# A minibinder against the endonuclease YncB

The target is YncB, a thermonuclease-family endonuclease from Weeksellaceae, possibly one domain of it: MIKFYSLLLILLSSFCFSQYKVTRVIDGDTIEVLNNKKEKIRIRLAEIDCPEKGQNFSAKATKFTNDAVWNKTVEIEITSVDRYGRSIGKVYYNNKYLSAELVKKGLAIVYRKYSKDMKLIDLENKAKLKKIGIWSDPNFVIPEQFRKLKKKN

The starting design is a helical minibinder of 66 residues: SESERGYQKNMARNAFSDELEAAFEDGEITKEQYEDLAQRALERVFTIETLEEAEAFLQELLDEIQ

Computed backbone of the complex, before any changes:
Amino acid sequence: MIKFYSLLLILLSSFCFSQYKVTRVIDGDTIEVLNNKKEKIRIRLAEIDCPEKGQNFSAKATKFTNDAVWNKTVEIEITSVDRYGRSIGKVYYNNKYLSAELVKKGLAIVYRKYSKDMKLIDLENKAKLKKIGIWSDPNFVIPEQFRKLKKKN
Amino acid sequence: SESERGYQKNMARNAFSDELEAAFEDGEITKEQYEDLAQRALERVFTIETLEEAEAFLQELLDEIQ
Repeated sequence: MIKFYSLLLILLSSFCFSQYKVTRVIDGDTIEVLNNKKEKIRIRLAEIDCPEKGQNFSAKATKFTNDAVWNKTVEIEITSVDRYGRSIGKVYYNNKYLSAELVKKGLAIVYRKYSKDMKLIDLENKAKLKKIGIWSDPNFVIPEQFRKLKKKN
Repeated sequence: SESERGYQKNMARNAFSDELEAAFEDGEITKEQYEDLAQRALERVFTIETLEEAEAFLQELLDEIQ
């Protein structure tokens, strides 16, 4: 009885990480992948927000994510589904956390509402201090605010 | 470079997908046609080595939407 529950917990823990083939990079924080059943799934990168289409650095963020994962098999921990029905996941490639790599390059901001990872916040602060990527633009508007401004037009 | 070509092939696929979605939303193609064209693009574009060939192939798929 007790050993059975221990085996079940181990199995659930292992189910959190699965391999996916990346078939398309839609933008810096959104990719299209195939699961083991060859079903297409859109994955929103966890814990970050990349520049929106029309913002400075949007194309650079897309290119970074493309160069990192396009046409490769990656490990994804799917953590939730957002209010738009998108799967949210942590994406790992070459033993790197993609969201963290984007933050290091100043190509994403940490979405503090959903991230308690002090390492991500530290990486963002370092990028800010070095004025890397989006932090080199004194007029950069965070993506959430940019989306609100576009809606008023 | 190799990474620049991969990026440009990915962007060509995104542009194709945008046109395909527009045609579906405008009623020019059915959902079945949309899914067939999208699947054919997915299956073939990864095996096409050059950007020019990938763009030509994607344009041939779009030309079927007449």

The site spans target strands bearing Thr23, Arg24, Val25 and Arg42, a helix bearing Thr62, Lys63 and Asn66, and a loop bearing Trp70. The binder lays its first helix across this surface, with Leu42 and Phe46 alongside. All structures and changes in binding here come from prediction, and none from experiment.

## Across the site

The first variant combines M11E, E21D and F46D. In the starting design, Met11 grazes target Thr62, Glu21 forms a salt bridge with target Arg42, and Phe46 rests against target Thr23, Trp70 and Asn71. Predicted affinity is far lower, and the binder has no reliable placement. Shortening a salt-bridging side chain and putting charges in place of two hydrophobic ones could each hurt, but their effects cannot be separated here.

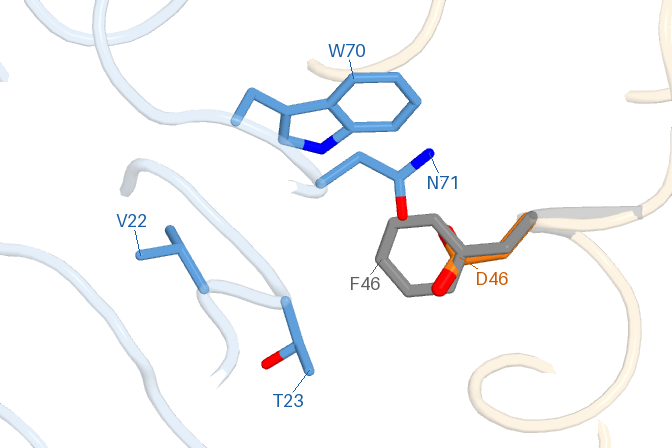
F46D laid onto the earlier design's pose near target Thr23, Trp70 and Asn71, with the old side chain gray, the new one orange and target residues blue. Here and below, any dashes link polar atoms that lie close in one sampled model; the text counts only contacts that most of the models share.

## The target helix and Trp70

Y7F removes the hydroxyl from binder Tyr7, which lies along target Thr62, Lys63 and Asn66. The calculation strongly disfavors it and yields no trustworthy complex. Tyr7 has no assigned hydrogen bond, so its contacts do not explain the loss.

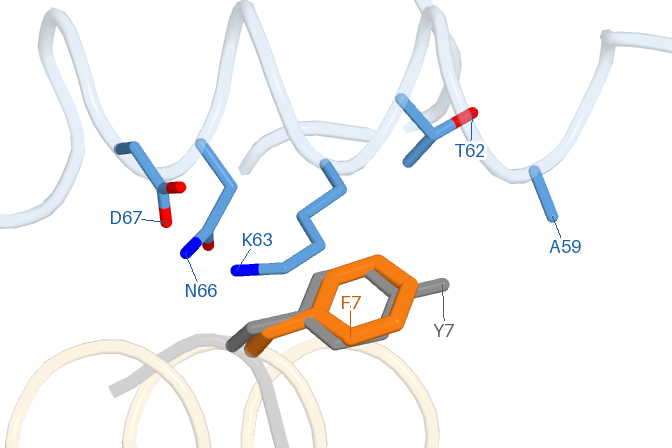
Y7F beside target Thr62, Lys63 and Asn66.

G6E adds a charged side chain at binder Gly6, which only brushes target Asn66 and Trp70. This variant is predicted to bind much more weakly, with no dependable pose. There may be too little room for glutamate where the helix passes Trp70.

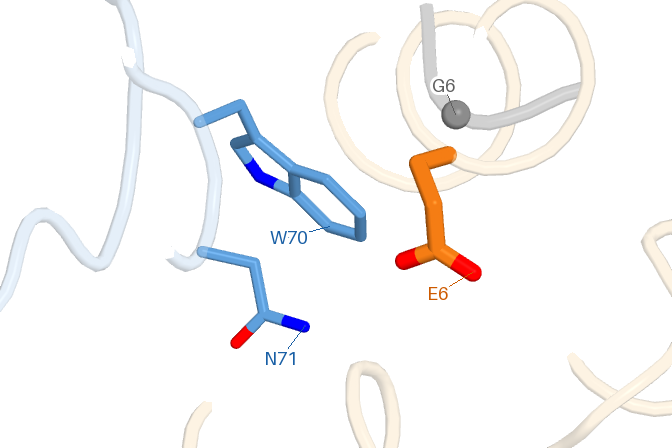
G6E laid onto the earlier design's pose, near target Trp70 and Asn71.

## The strand around target Arg24

Binder Arg13 hydrogen-bonds to the backbone of target Thr23 and forms a salt bridge with target Glu32, but also lies against the like-charged target Arg24. Replacing it with phenylalanine, R13F, is computed to be very unfavorable, and the docking becomes uncertain. Relief from repulsion may not compensate for a bulky, nonpolar ring in such polar surroundings.

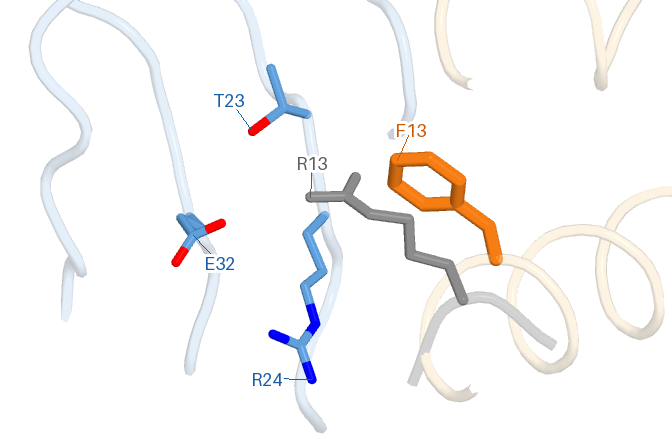
R13F with target Thr23, Arg24 and Glu32.

R13H exchanges the same arginine, still engaged with Thr23, Arg24 and Glu32, for histidine. The variant is predicted to bind more tightly and becomes the best design so far. His13 leans on target Arg24 but makes neither the hydrogen bond nor the salt bridge, and binder Asn14 loses its packing against Arg24. Histidine probably eases the repulsion while being smaller and more polar than phenylalanine.

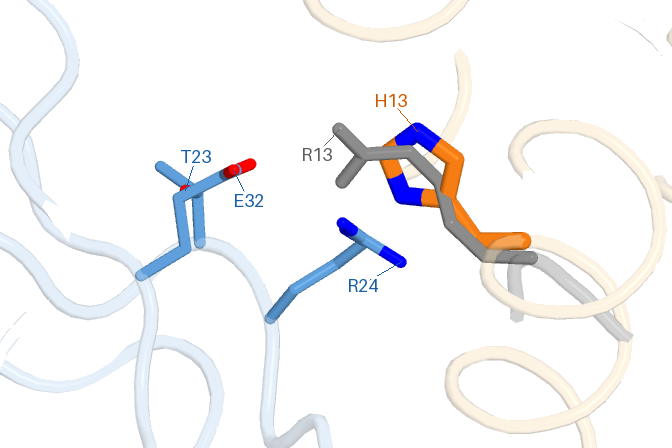
R13H with target Thr23, Arg24 and Glu32.

## Along the binder's first helix

With His13 in place, Y7F again alters the ring that meets target Thr62, Lys63 and Asn66. Predicted affinity falls sharply. Phe7 keeps the same three neighbors, so the contacts offer no reason.

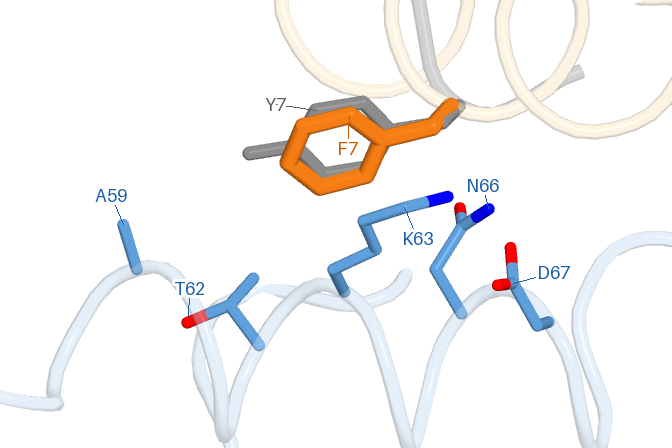
Y7F along target Thr62, Lys63 and Asn66.

M11F puts an aromatic ring in place of binder Met11, whose contact with target Thr62 is marginal. It is predicted to weaken binding greatly, leaving the complex poorly defined. A rigid ring may not fit where flexible methionine does.

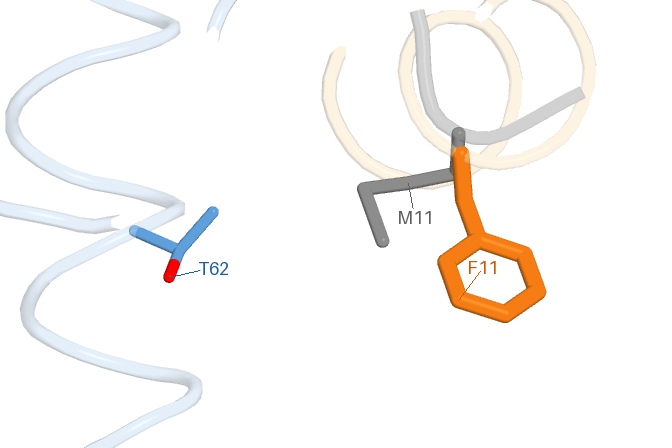
M11F near target Thr62.

The next variant carries K9E, N10A and F46D. Binder Lys9 lies against target Trp70, and Phe46 against Thr23, Trp70 and Asn71. Binder Asn10 nestles against target Val25 and Trp70, hydrogen-bonding to the Val25 backbone and to Trp70. The combination is heavily disfavored by the calculation, and no credible pose emerges. All three replacements disturb the surroundings of Trp70, and alanine cannot make the side-chain hydrogen bonds, but none can be blamed individually.

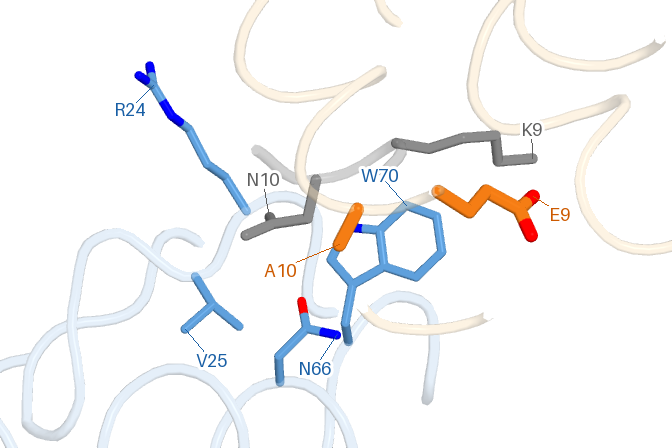
N10A and K9E with target Arg24, Val25, Asn66 and Trp70.

## The binder's second helix

K31P replaces binder Lys31, which has no persistent contact with the target. Predicted affinity is essentially unchanged, and the replacement is not kept. Pro31 also stays clear of the target, and its place near the start of the helix may explain why proline is tolerated.

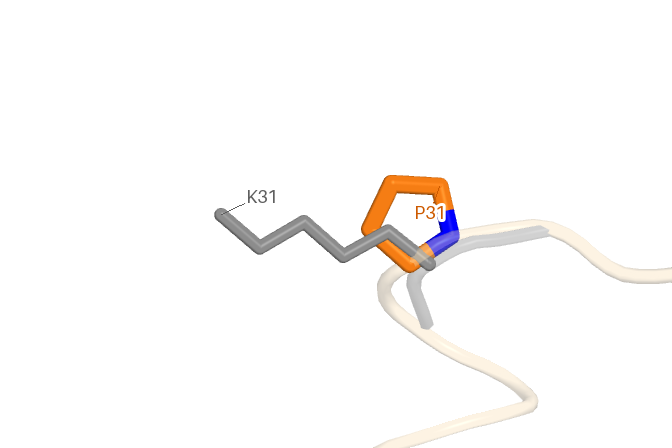
K31P, with no target residue close enough to be drawn.

## Beside target Trp70 and Asn66

K9M changes the binder lysine that rests on target Trp70. The calculation favors it, so the best design so far now carries Met9 and His13. Methionine keeps the Trp70 contact, and an uncharged, hydrophobic chain plausibly suits the edge of this patch better.

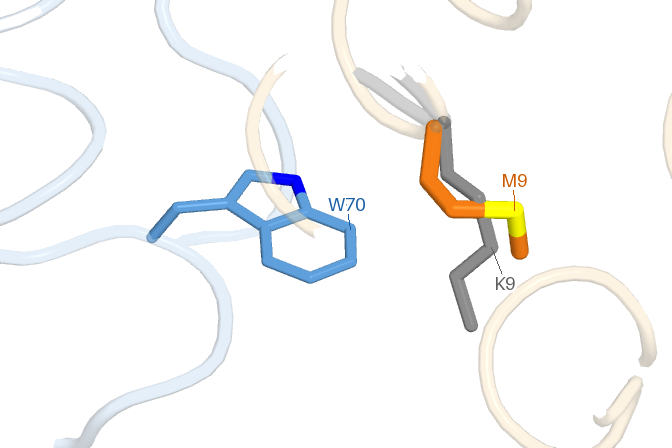
K9M next to target Trp70.

Y7N trades the binder ring lying on target Thr62, Lys63 and Asn66 for a short amide. This variant is predicted to bind far more weakly. Asn7 only skims Lys63 and Asn66 and loses Thr62, suggesting that the position needs a ring's reach and surface.

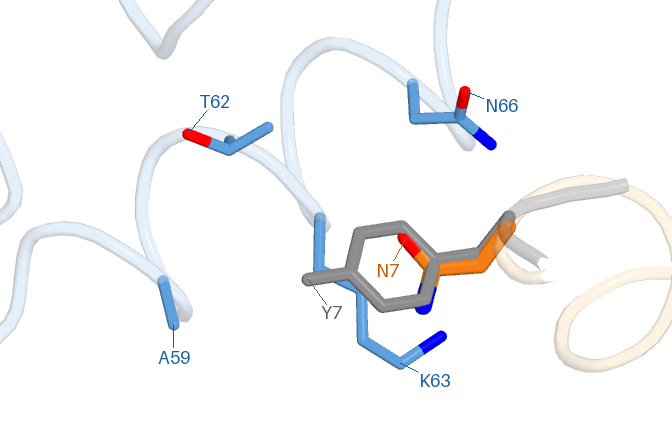
Y7N facing target Thr62, Lys63 and Asn66.

## The helix contact and the binder's body

Y7F now comes with F24L and E28I. Binder Tyr7 meets target Thr62, Lys63 and Asn66, while binder Phe24 and Glu28 have no lasting target contacts. Predicted affinity holds about level, and the variant is set aside. Phe7 retains the tyrosine's contacts, and Leu24 and Ile28 stay off the interface. The earlier penalty for Y7F thus seems to depend on context, which here also includes Met9.

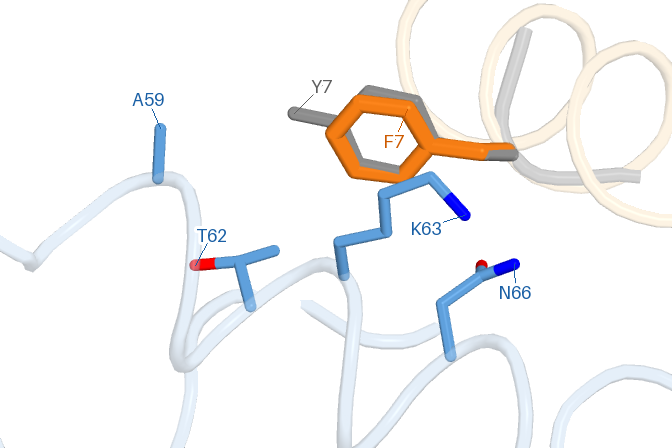
Y7F with target Thr62, Lys63 and Asn66.

F24L alone shrinks binder Phe24, which sits away from the target. The computed effect on binding is negligible, and the best design so far stands. Leu24 makes no regular target contact either, consistent with that indifference.

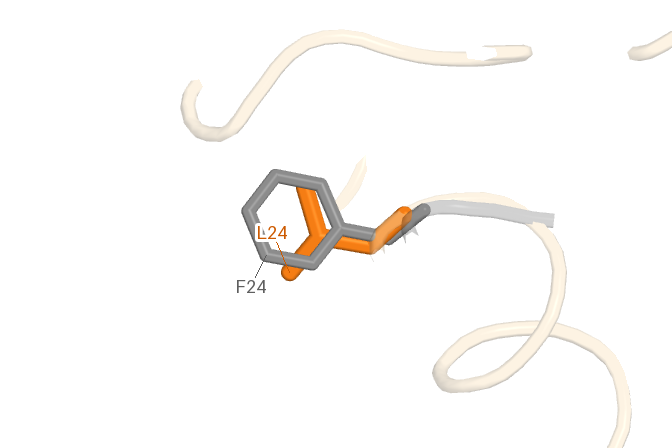
F24L, with no target residue near enough to be drawn.

## The edge at target Arg42

E21D shortens binder Glu21, the salt-bridge partner of target Arg42, by one methylene. It is computed to be strongly unfavorable. Asp21 scarcely reaches Arg42 and the bridge is gone, so the charge apparently needs glutamate's length. This loss may also have contributed to the first variant's result.

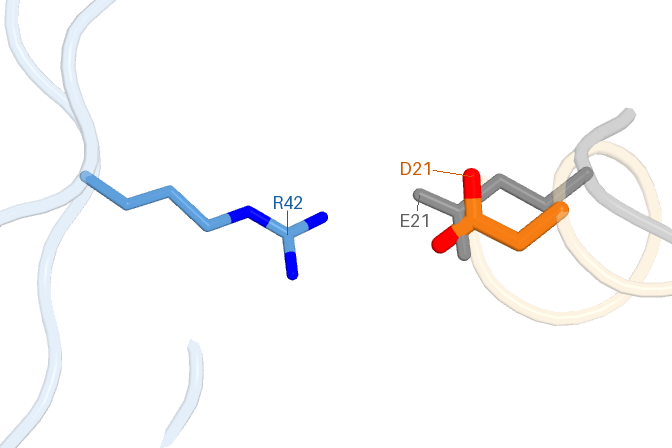
E21D opposite target Arg42.

## The helix contact and the binder's third helix

Another variant joins Y7F and F24L with A54L. Binder Tyr7 lies on target Thr62, Lys63 and Asn66, whereas binder Phe24 and Ala54 are off the interface. Predicted affinity is higher, and all three replacements enter the best design so far. Phe7 keeps the same neighbors, and neither leucine engages the target. Elsewhere, binder Asn14 regains its packing against target Arg24, while Met9 loses its contact with Trp70. Altered packing within the binder might reseat the first helix, but A54L is never tested alone, so the gain belongs to the combination.

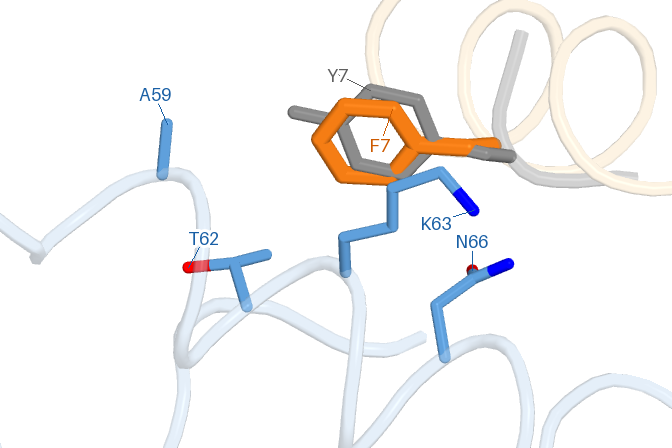
Y7F against target Thr62, Lys63 and Asn66.

## The patch at target Thr23 and Trp70

F46S puts a small polar residue in place of binder Phe46, the loop residue covering target Thr23, Trp70 and Asn71. The replacement is predicted to weaken binding and is not kept. Ser46 retains only a glancing contact with Asn71, presumably leaving exposed the surface that the ring buried.

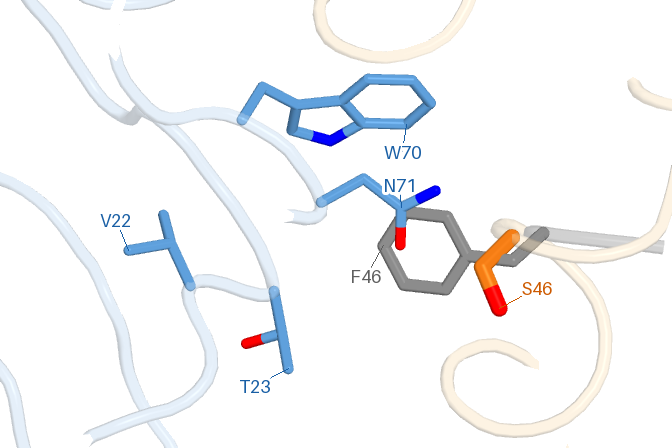
F46S near target Val22, Thr23, Trp70 and Asn71.

## What the site favors

The best design overall carries Y7F, K9M, R13H, F24L and A54L: SESERGFQMNMAHNAFSDELEAALEDGEITKEQYEDLAQRALERVFTIETLEELEAFLQELLDEIQ

Its interface is modelled with confidence, and it is predicted to bind far more tightly than the starting design.

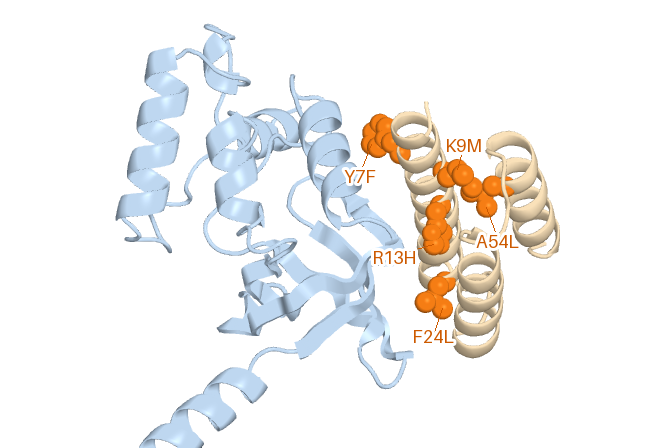
The final complex, with the target pale blue, the binder pale orange and side chains that differ from the start as orange spheres.

The predictions favor an aromatic ring at binder position 7 against target Thr62, Lys63 and Asn66, with phenylalanine matching tyrosine only in some backgrounds. They also favor phenylalanine at 46 over target Thr23 and Trp70, histidine at 13 beside target Arg24, and glutamate at 21 to reach target Arg42. Methionine is preferred to lysine at 9, although its Trp70 contact does not persist.

In the final model, binder Asn10 hydrogen-bonds to target Asn66, Trp70 and the Val25 backbone, and Asn14 to Arg24 and the backbone of Val25 and Ile26. Binder Ser3 hydrogen-bonds to target Lys63 and Asp67, and Leu42 rests on target Thr23 and Leu34. None of these four is varied alone, so the case for keeping them rests on their modelled contacts.

The calculations argue against glutamate at binder position 6, phenylalanine at 11 or 13, aspartate at 21, and small polar replacements for the rings at 7 and 46.